The starting design is an antibody Fv directed at the FAD assembly factor SdhE. Its heavy chain rests on a largely hydrophobic, helical patch, while its light chain reaches across a neighbouring arginine-bearing loop. All structures and binding effects described here are computed, not measured.

Target sequence: MVEQTELNRLFWHSRRGMLELDVLLVPFTQEVYPTLNETDRELYVRLLSCEDQDMFGWFMERTESEDPELQRMVRIILDRVQPK

Starting design: VH: QVQLVQSGAEVKKPGASVKVSCKASGYTDKLQVTNWMRQAPGQGLEWMGWILELARLPKYADKFQGRVTFTLDTSISTAYMELSRLRSDDTAVYYCARLESAPEGRDYWGQGTLVTVSS VL: DVVMTQSPLSLPVTLGQPASISCRSSQSLEYRNGDYLLHWYLQKPGQSPQLLIYKASNRASGVPDRFSGSGSGTDFTLKISRVEAEDVGVYYCMQYNDQSTTFGQGTKLEIK

The two are predicted to dock like this:
Amino acid sequence: MVEQTELNRLFWHSRRGMLELDVLLVPFTQEVYPTLNETDRELYVRLLSCEDQDMFGWFMERTESEDPELQRMVRIILDRVQPK
Amino acid sequence: QVQLVQSGAEVKKPGASVKVSCKASGYTDKLQVTNWMRQAPGQGLEWMGWILELARLPKYADKFQGRVTFTLDTSISTAYMELSRLRSDDTAVYYCARLESAPEGRDYWGQGTLVTVSS
Amino acid sequence: DVVMTQSPLSLPVTLGQPASISCRSSQSLEYRNGDYLLHWYLQKPGQSPQLLIYKASNRASGVPDRFSGSGSGTDFTLKISRVEAEDVGVYYCMQYNDQSTTFGQGTKLEIK
Repeated sequence: MVEQTELNRLFWHSRRGMLELDVLLVPFTQEVYPTLNETDRELYVRLLSCEDQDMFGWFMERTESEDPELQRMVRIILDRVQPK
Repeated sequence: QVQLVQSGAEVKKPGASVKVSCKASGYTDKLQVTNWMRQAPGQGLEWMGWILELARLPKYADKFQGRVTFTLDTSISTAYMELSRLRSDDTAVYYCARLESAPEGRDYWGQGTLVTVSS
Repeated sequence: DVVMTQSPLSLPVTLGQPASISCRSSQSLEYRNGDYLLHWYLQKPGQSPQLLIYKASNRASGVPDRFSGSGSGTDFTLKISRVEAEDVGVYYCMQYNDQSTTFGQGTKLEIK
């Protein structure tokens, strides 16, 4: 169970002010994060602590995170929205 | 250098549909948000919606819901806006834009497509 | 939706004089780290809009330093220190979020 206070805090952190990131992260925070297991919830919180430029490069698929767990979360987010 | 080039002006009768294209040239990334705006003669800018190219996921402004469709043909780097059941008050210049707040402060706008709806 | 209200809507200015345009939003535009996601555009006659100021106070690439932006919360101002003939056009404030993009009504700047 994810508390509303936690969701409100993560909503604040997922609004980056870059439209490309915001349209990916905000819906993920609101719609997917509550359904994640504890390990993936902690991983998403770690992803939100990353720099906008790093995340932009990862989501644009121009770079990859050197941390395989962060790269796994990036893939989870992209797989939700990309056509197969 | 990224450029957005739109299709040419169109004259339509009420009740018809119009499809405006927006072709990106230069280096374009897969994860882009293409916005569509219009501007009636002598009026301000009006947002119609956007499409997230990565997901082919449109969002439409409430005013246009049910009449507008955004699509993509990624093989030719082109976005489309189709507006149906045209009325005379749909006469406007239609713009595509990428409103990316990149650190360098750059946006990209198409040149605009005049659509005239008259009987 | 966030409503953006500009004033004045018409701004005749003598060449070489300063100009000031106000924009008010219906809700705070503050984001993380104290950023304000309020942007200014100029649409010159016969042209597409072009970005002037992003995040309230940052000049876009190639924009002369006579343009400046300021403000916080819901109240923002664009200033032109000395108006030149090439500054004629319609100025828009704009915001976007994950739900929508909204523009002010526009301010038409003319040389009198």

Binder residues carry the prefix H: or L: for the heavy or light chain, and target residues have none. Numbering is sequential along each chain and follows no antibody scheme.

CDR-H1 and CDR-H2 cover Leu19, Val23, Leu24 and Met60 and extend to Val81 and Gln82. CDR-L3 meets Leu19, Asp22 and Val26, while CDR-L1 lies along His13, Arg15, Arg16 and Gly17. Each round is compared with the reference, the best design so far.

## Round 1: Methionine in CDR-H1

The H:L31M variant is assessed first, and its predicted binding is on par with the reference. Leucine touches Leu24 and Met60, and the longer, flexible methionine also reaches Glu20, Phe56 and Phe59. The wider footprint brings no evident advantage, so leucine stays.

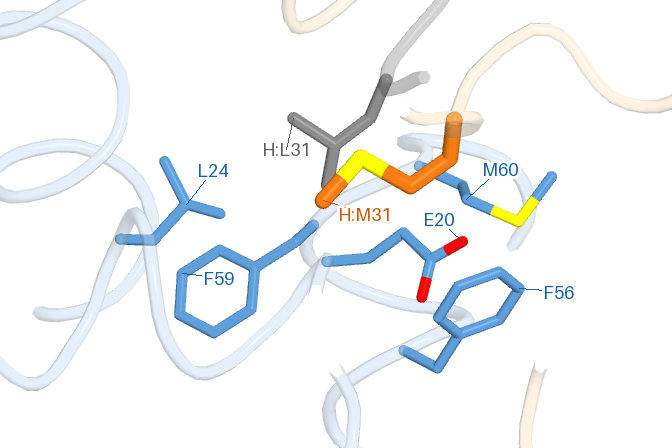
H:L31M, with the old side chain in gray, the new one in orange, and target residues Glu20, Leu24, Phe56, Phe59 and Met60 in blue. Dashes in these pictures mark polar contacts in a single prediction; the text follows the consensus of the predictions, so the two can differ.

## Round 2: Leucine in CDR-L3

Compared with the reference, the binder carrying L:N97L shows essentially no change in predicted affinity. Asparagine grazes Leu19, whereas leucine rests against Arg15. Nearby, L:Gln99 gains Asp22 and Val23, but other contacts disappear, including that of H:Trp50 with Leu19. The changes may cancel, and the mutation is dropped.

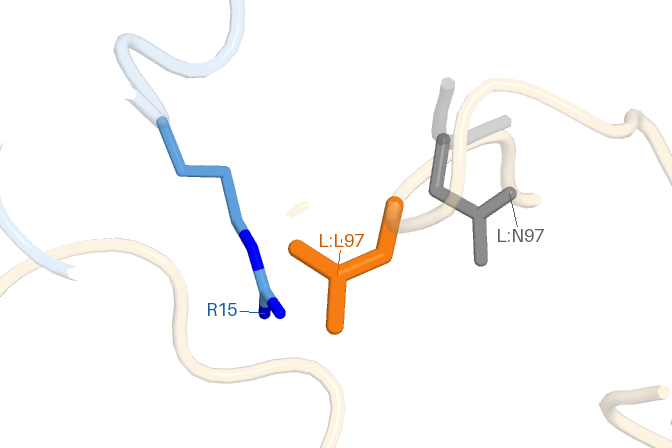
L:N97L beside target Arg15.

## Round 3: CDR-H2 and CDR-H3

For H:L52G + H:P103Q, the interface is predicted to bind worse. In the reference, H:Leu52 covers Val23 and H:Pro103 skims Gln53. The variant cannot be placed reliably on the target, so its contacts are unknown. Glycine plausibly removes useful packing and loosens the loop, though either mutation could be responsible. Neither is kept.

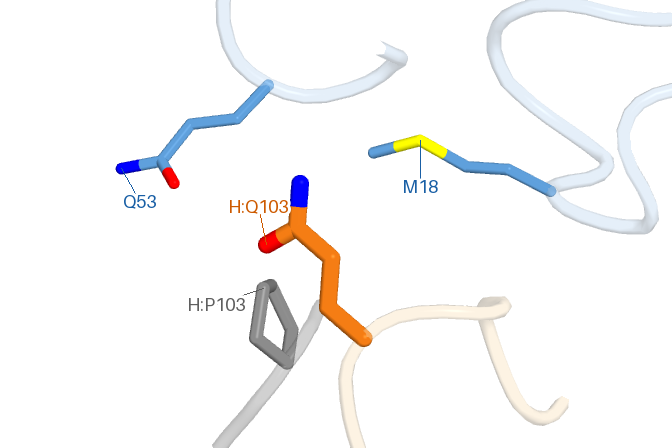
H:P103Q with target Met18 and Gln53.

## Round 4: Glycine in CDR-L1

The expectation is that L:L37G leaves binding about unchanged. Leucine's contact with Gly17 vanishes, as does the salt bridge from L:Arg32 to Asp52. In possible compensation, L:Arg32 hydrogen-bonds to His13 and CDR-H3 settles against Met18 and Phe56. The reference stands.

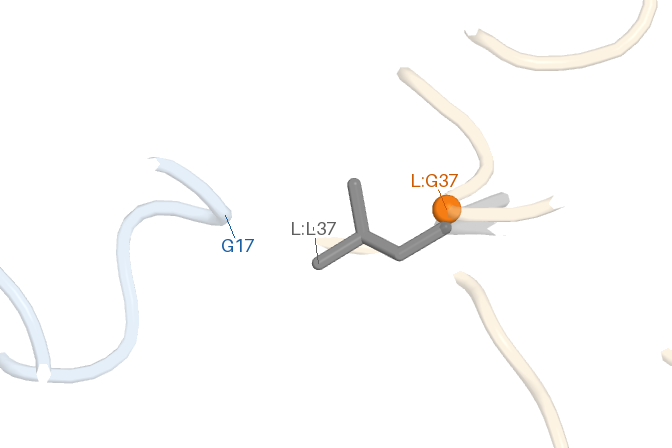
L:L37G next to target Gly17.

## Round 5: Threonine in CDR-L1

L:Y31T is predicted to be a wash. The tyrosine lies against Arg15 and Gly17, while the smaller threonine meets Arg16. The Asp52 salt bridge is again lost, but H:Tyr27 gains a hydrogen bond to Arg62 and H:Arg56 reaches Pro83. The ring appears replaceable, although it remains in the reference.

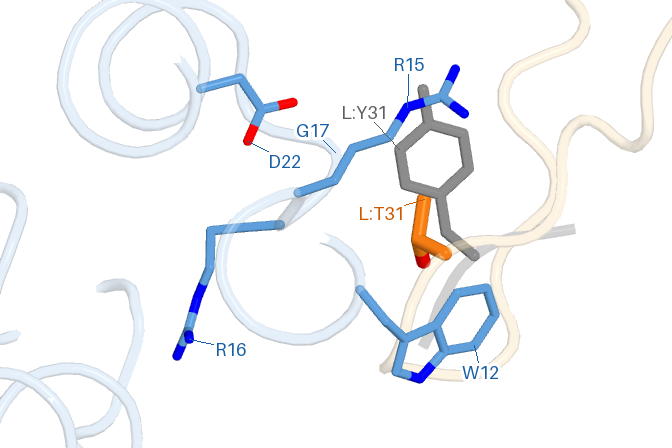
L:Y31T among target Trp12, Arg15, Arg16, Gly17 and Asp22.

## Round 6: Removing two charges

With H:D29N + L:R32W, computed binding stays roughly put. H:Asn29 touches Met60 just as aspartate does. Tryptophan keeps arginine's contacts with His13 and Arg16 and adds Trp12. It gives up both the attraction to Asp52 and the repulsion from Arg16, perhaps an even trade. Neither mutation is retained.

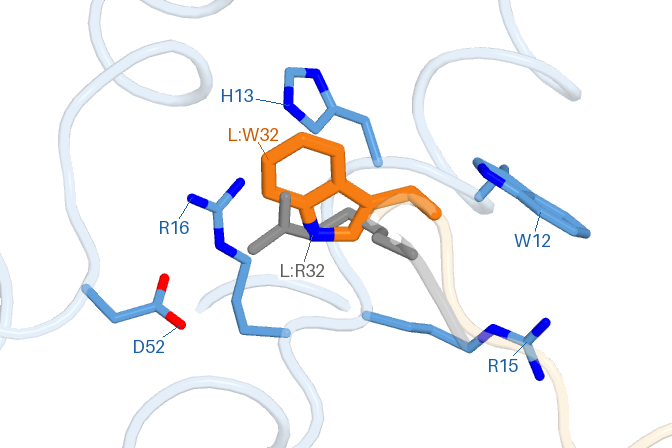
L:R32W with target Trp12, His13, Arg15, Arg16 and Asp52.

## Round 7: Both CDR3 loops

Next comes H:E100N + L:Y96F, whose predicted binding is stronger than that of the reference. H:Glu100 holds a negative charge close to Glu20, whereas neutral asparagine only brushes Met18 and Glu20. L:Phe96 preserves the Leu19 contact without tyrosine's hydroxyl. Relief of charge repulsion is a plausible explanation, but the mutations are not tested separately. Both enter the reference.

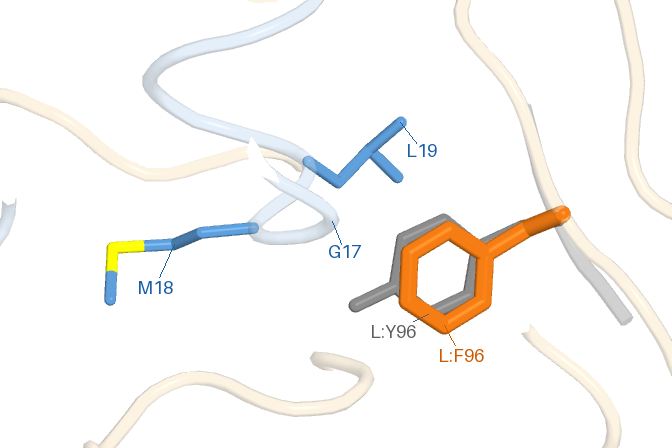
L:Y96F beside target Gly17, Met18 and Leu19.

## Round 8: Changing size and charge

Relative to the new reference, H:L31W + H:N100D + L:Y31F + L:R32V shows a loss of predicted affinity. H:Leu31 now contacts Glu20, Leu24, Phe59 and Met60, of which the bulky tryptophan retains only Met60. H:Asp100 returns a negative charge to the vicinity of Glu20. L:Phe31 adds Gly17, while L:Val32 meets Trp12 and His13 but cannot pair with Asp52. Poor fit and renewed repulsion are both suspects, and the set is discarded.

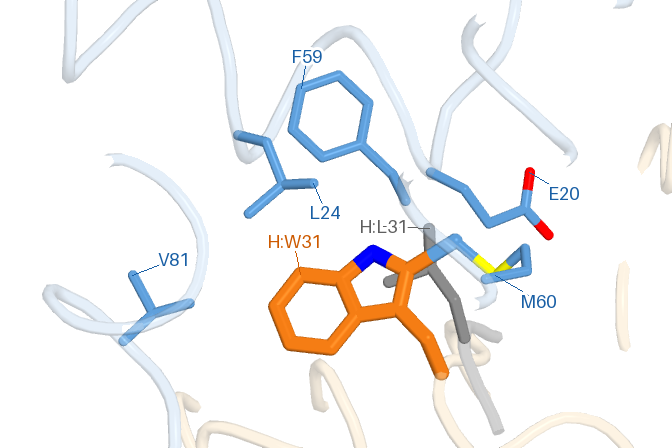
H:L31W with target Glu20, Leu24, Phe59, Met60 and Val81.

## Round 9: Isoleucines and phenylalanines

For H:V33I + H:L52F + H:P103F + L:D98I, the modelled interface binds better. Each new side chain keeps its predecessor's contacts and extends them: H:Ile33 to Val23, H:Phe52 to Leu24, H:Phe103 to Met18, and L:Ile98 to Leu19 and Val23. The last also removes an acid from beside Asp22. Together they probably shield the target's nonpolar surface from water more fully. All four are carried forward.

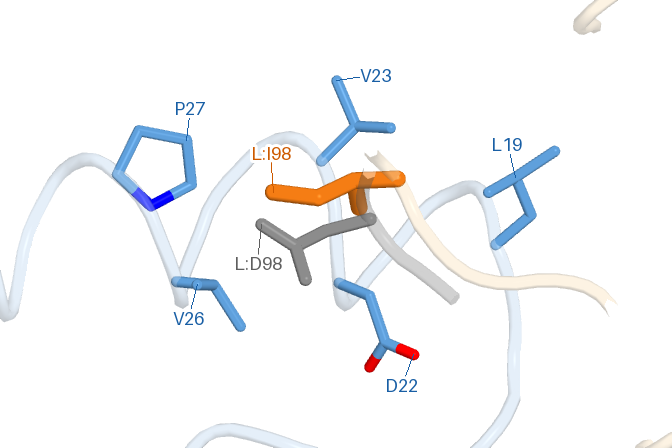
L:D98I with target Leu19, Asp22, Val23, Val26 and Pro27.

## Round 10: Neighbours in CDR-L1

The prediction is that L:E30V + L:Y31Q leaves binding much as it is. Valine touches Trp12 as glutamate does. Glutamine stays against Arg16 and hydrogen-bonds to its backbone, but loses tyrosine's contacts with Arg15 and Gly17. The new bond may merely offset the lost packing, and the pair is set aside.

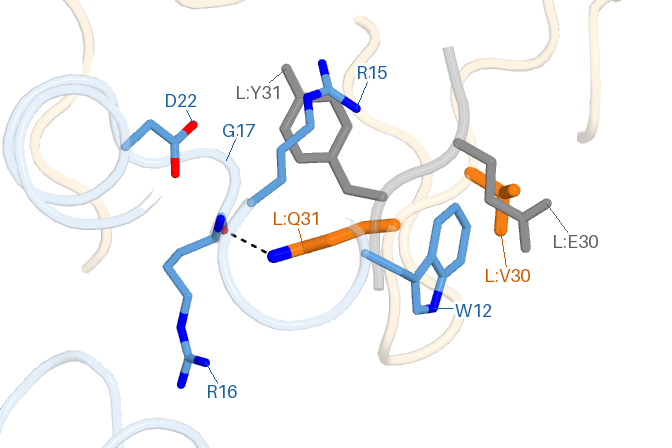
L:E30V + L:Y31Q near target Trp12, Arg15, Arg16, Gly17 and Asp22.

## Round 11: CDR-H3 and CDR-L1

H:F103Y + L:E30L is predicted to be an improvement. H:Tyr103 meets Met18 and Gln53 just as phenylalanine does, L:Leu30 makes less contact with Trp12 than glutamate, and H:Leu54 slips off Leu24. These contacts do not explain the gain. Both mutations join the reference.

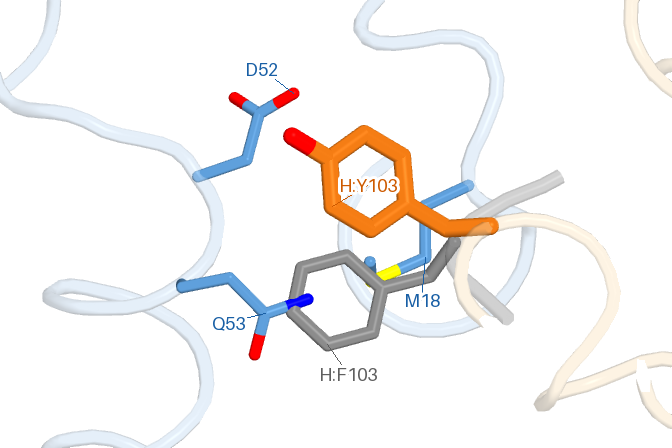
H:F103Y beside target Met18, Asp52 and Gln53.

## Round 12: Mutations across three loops

With H:K30N + H:N100V + H:Y103L + L:R32S, predicted binding goes down. H:Lys30 lies against Met60 and forms a salt bridge with Glu61, while asparagine makes no lasting contact. L:Ser32 touches Trp12 and His13 but forfeits the Asp52 bridge. H:Leu103 trades Met18 for Phe56, and H:Val100, like the asparagine before it, has no stable partner. Since earlier rounds tolerate losing the Asp52 bridge, the lysine is a likelier cause than the arginine, though nothing isolates it. None of the four is kept.

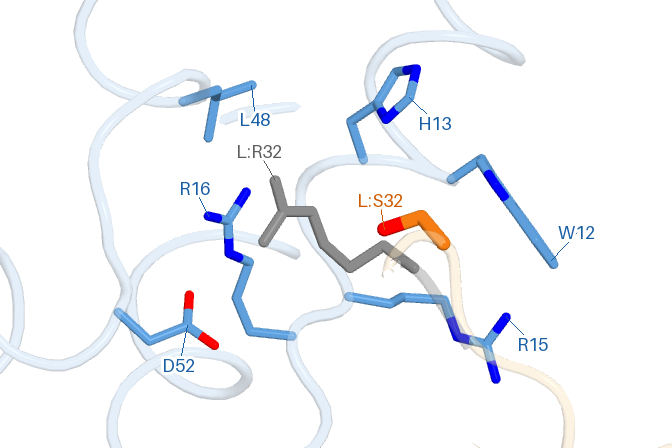
L:R32S with target Trp12, His13, Arg15, Arg16, Leu48 and Asp52.

## Round 13: CDR-H1 and CDR-H2

Here the variant is H:K30H + H:L54M, and its computed binding is weaker than that of the reference. Methionine keeps leucine's contact with Gln82 and adds Leu78 and Val81. Histidine, shorter than lysine and mostly uncharged, loses the salt bridge and scarcely reaches Met60 or Glu61. This again suggests that H:Lys30 matters, although methionine could share the blame. The reference is unchanged.

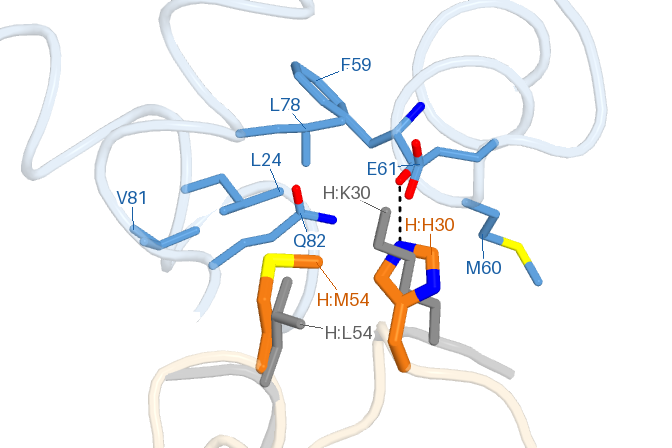
H:K30H + H:L54M with target Leu24, Phe59, Met60, Glu61, Leu78, Val81 and Gln82.

## Round 14: Threonine in CDR-H2

H:A55T is expected to strengthen binding. Threonine sits against Val81 as alanine does, while H:Leu54 regains Leu24 and H:Tyr103 forms a hydrogen bond to Arg62. The gain belongs to this single mutation, whose branched side chain may fit more snugly or subtly reseat the loops. It is carried forward.

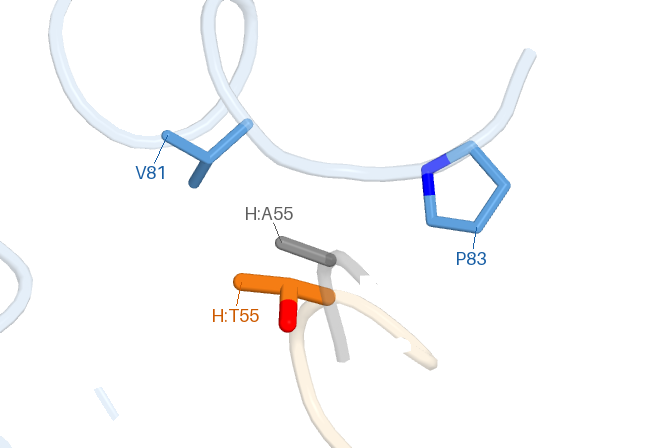
H:A55T beside target Val81 and Pro83.

## Round 15: Methionine in CDR-H3

H:Y103M is predicted to make little difference. Tyrosine contacts Phe56 and hydrogen-bonds to Arg62. Methionine keeps Phe56 and adds Met18, while H:Asp29 comes to rest against Arg62. Nonpolar packing can apparently stand in for the hydrogen bond, but without a gain, tyrosine stays.

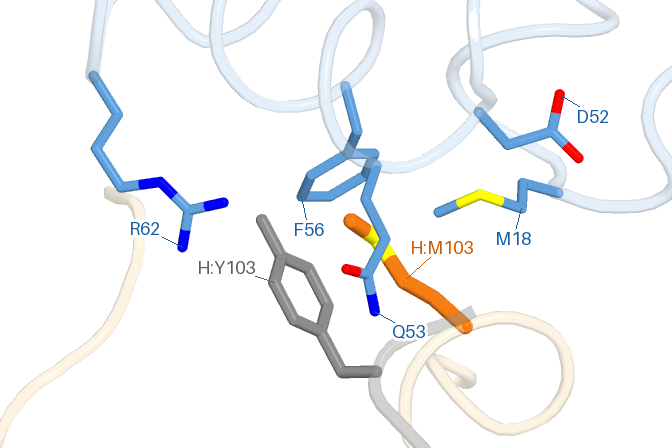
H:Y103M among target Met18, Asp52, Gln53, Phe56 and Arg62.

## The resulting design

The best design is the reference established in round 14, carrying H:V33I + H:L52F + H:A55T + H:E100N + H:P103Y + L:E30L + L:Y96F + L:D98I. It is predicted to bind far better than the start, with a confidently modelled interface.

Final design: VH: QVQLVQSGAEVKKPGASVKVSCKASGYTDKLQITNWMRQAPGQGLEWMGWIFELTRLPKYADKFQGRVTFTLDTSISTAYMELSRLRSDDTAVYYCARLNSAYEGRDYWGQGTLVTVSS VL: DVVMTQSPLSLPVTLGQPASISCRSSQSLLYRNGDYLLHWYLQKPGQSPQLLIYKASNRASGVPDRFSGSGSGTDFTLKISRVEAEDVGVYYCMQFNIQSTTFGQGTKLEIK

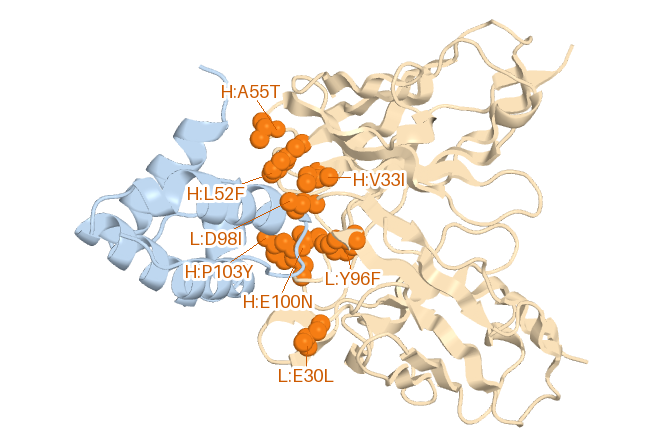
The final complex, with the target in pale blue, the binder in pale orange and side chains that differ from the start as orange spheres.

## What SdhE wants from a binder

The predictions favor hydrophobic coverage of the helix bearing Leu19, Val23, Leu24 and Val26, supplied by H:Ile33, H:Trp50, H:Phe52, H:Leu54, L:Phe96 and L:Ile98. That helix also carries Glu20 and Asp22, which may explain the preference for neutral H:Asn100 and L:Ile98 over acids. Support for these mutations comes from combinations, so their individual shares are unknown.

Around this core, the predictions favor threonine over alanine at H:55 against Val81, and a large side chain such as tyrosine or methionine at H:103 against Phe56. Lysine at H:30 seems worth keeping near Glu61, although that salt bridge is not evident in the final model. CDR-L1 is more forgiving, tolerating several exchanges around Arg16.

The changes to avoid, each inferred from a combination with weaker predicted binding, are an acid at H:100, glycine at H:52, tryptophan at H:31 and loss of the positive charge at H:30. Extra contacts alone do not ensure a gain: the favored designs cover the nonpolar helix while keeping negative charge away from its acids.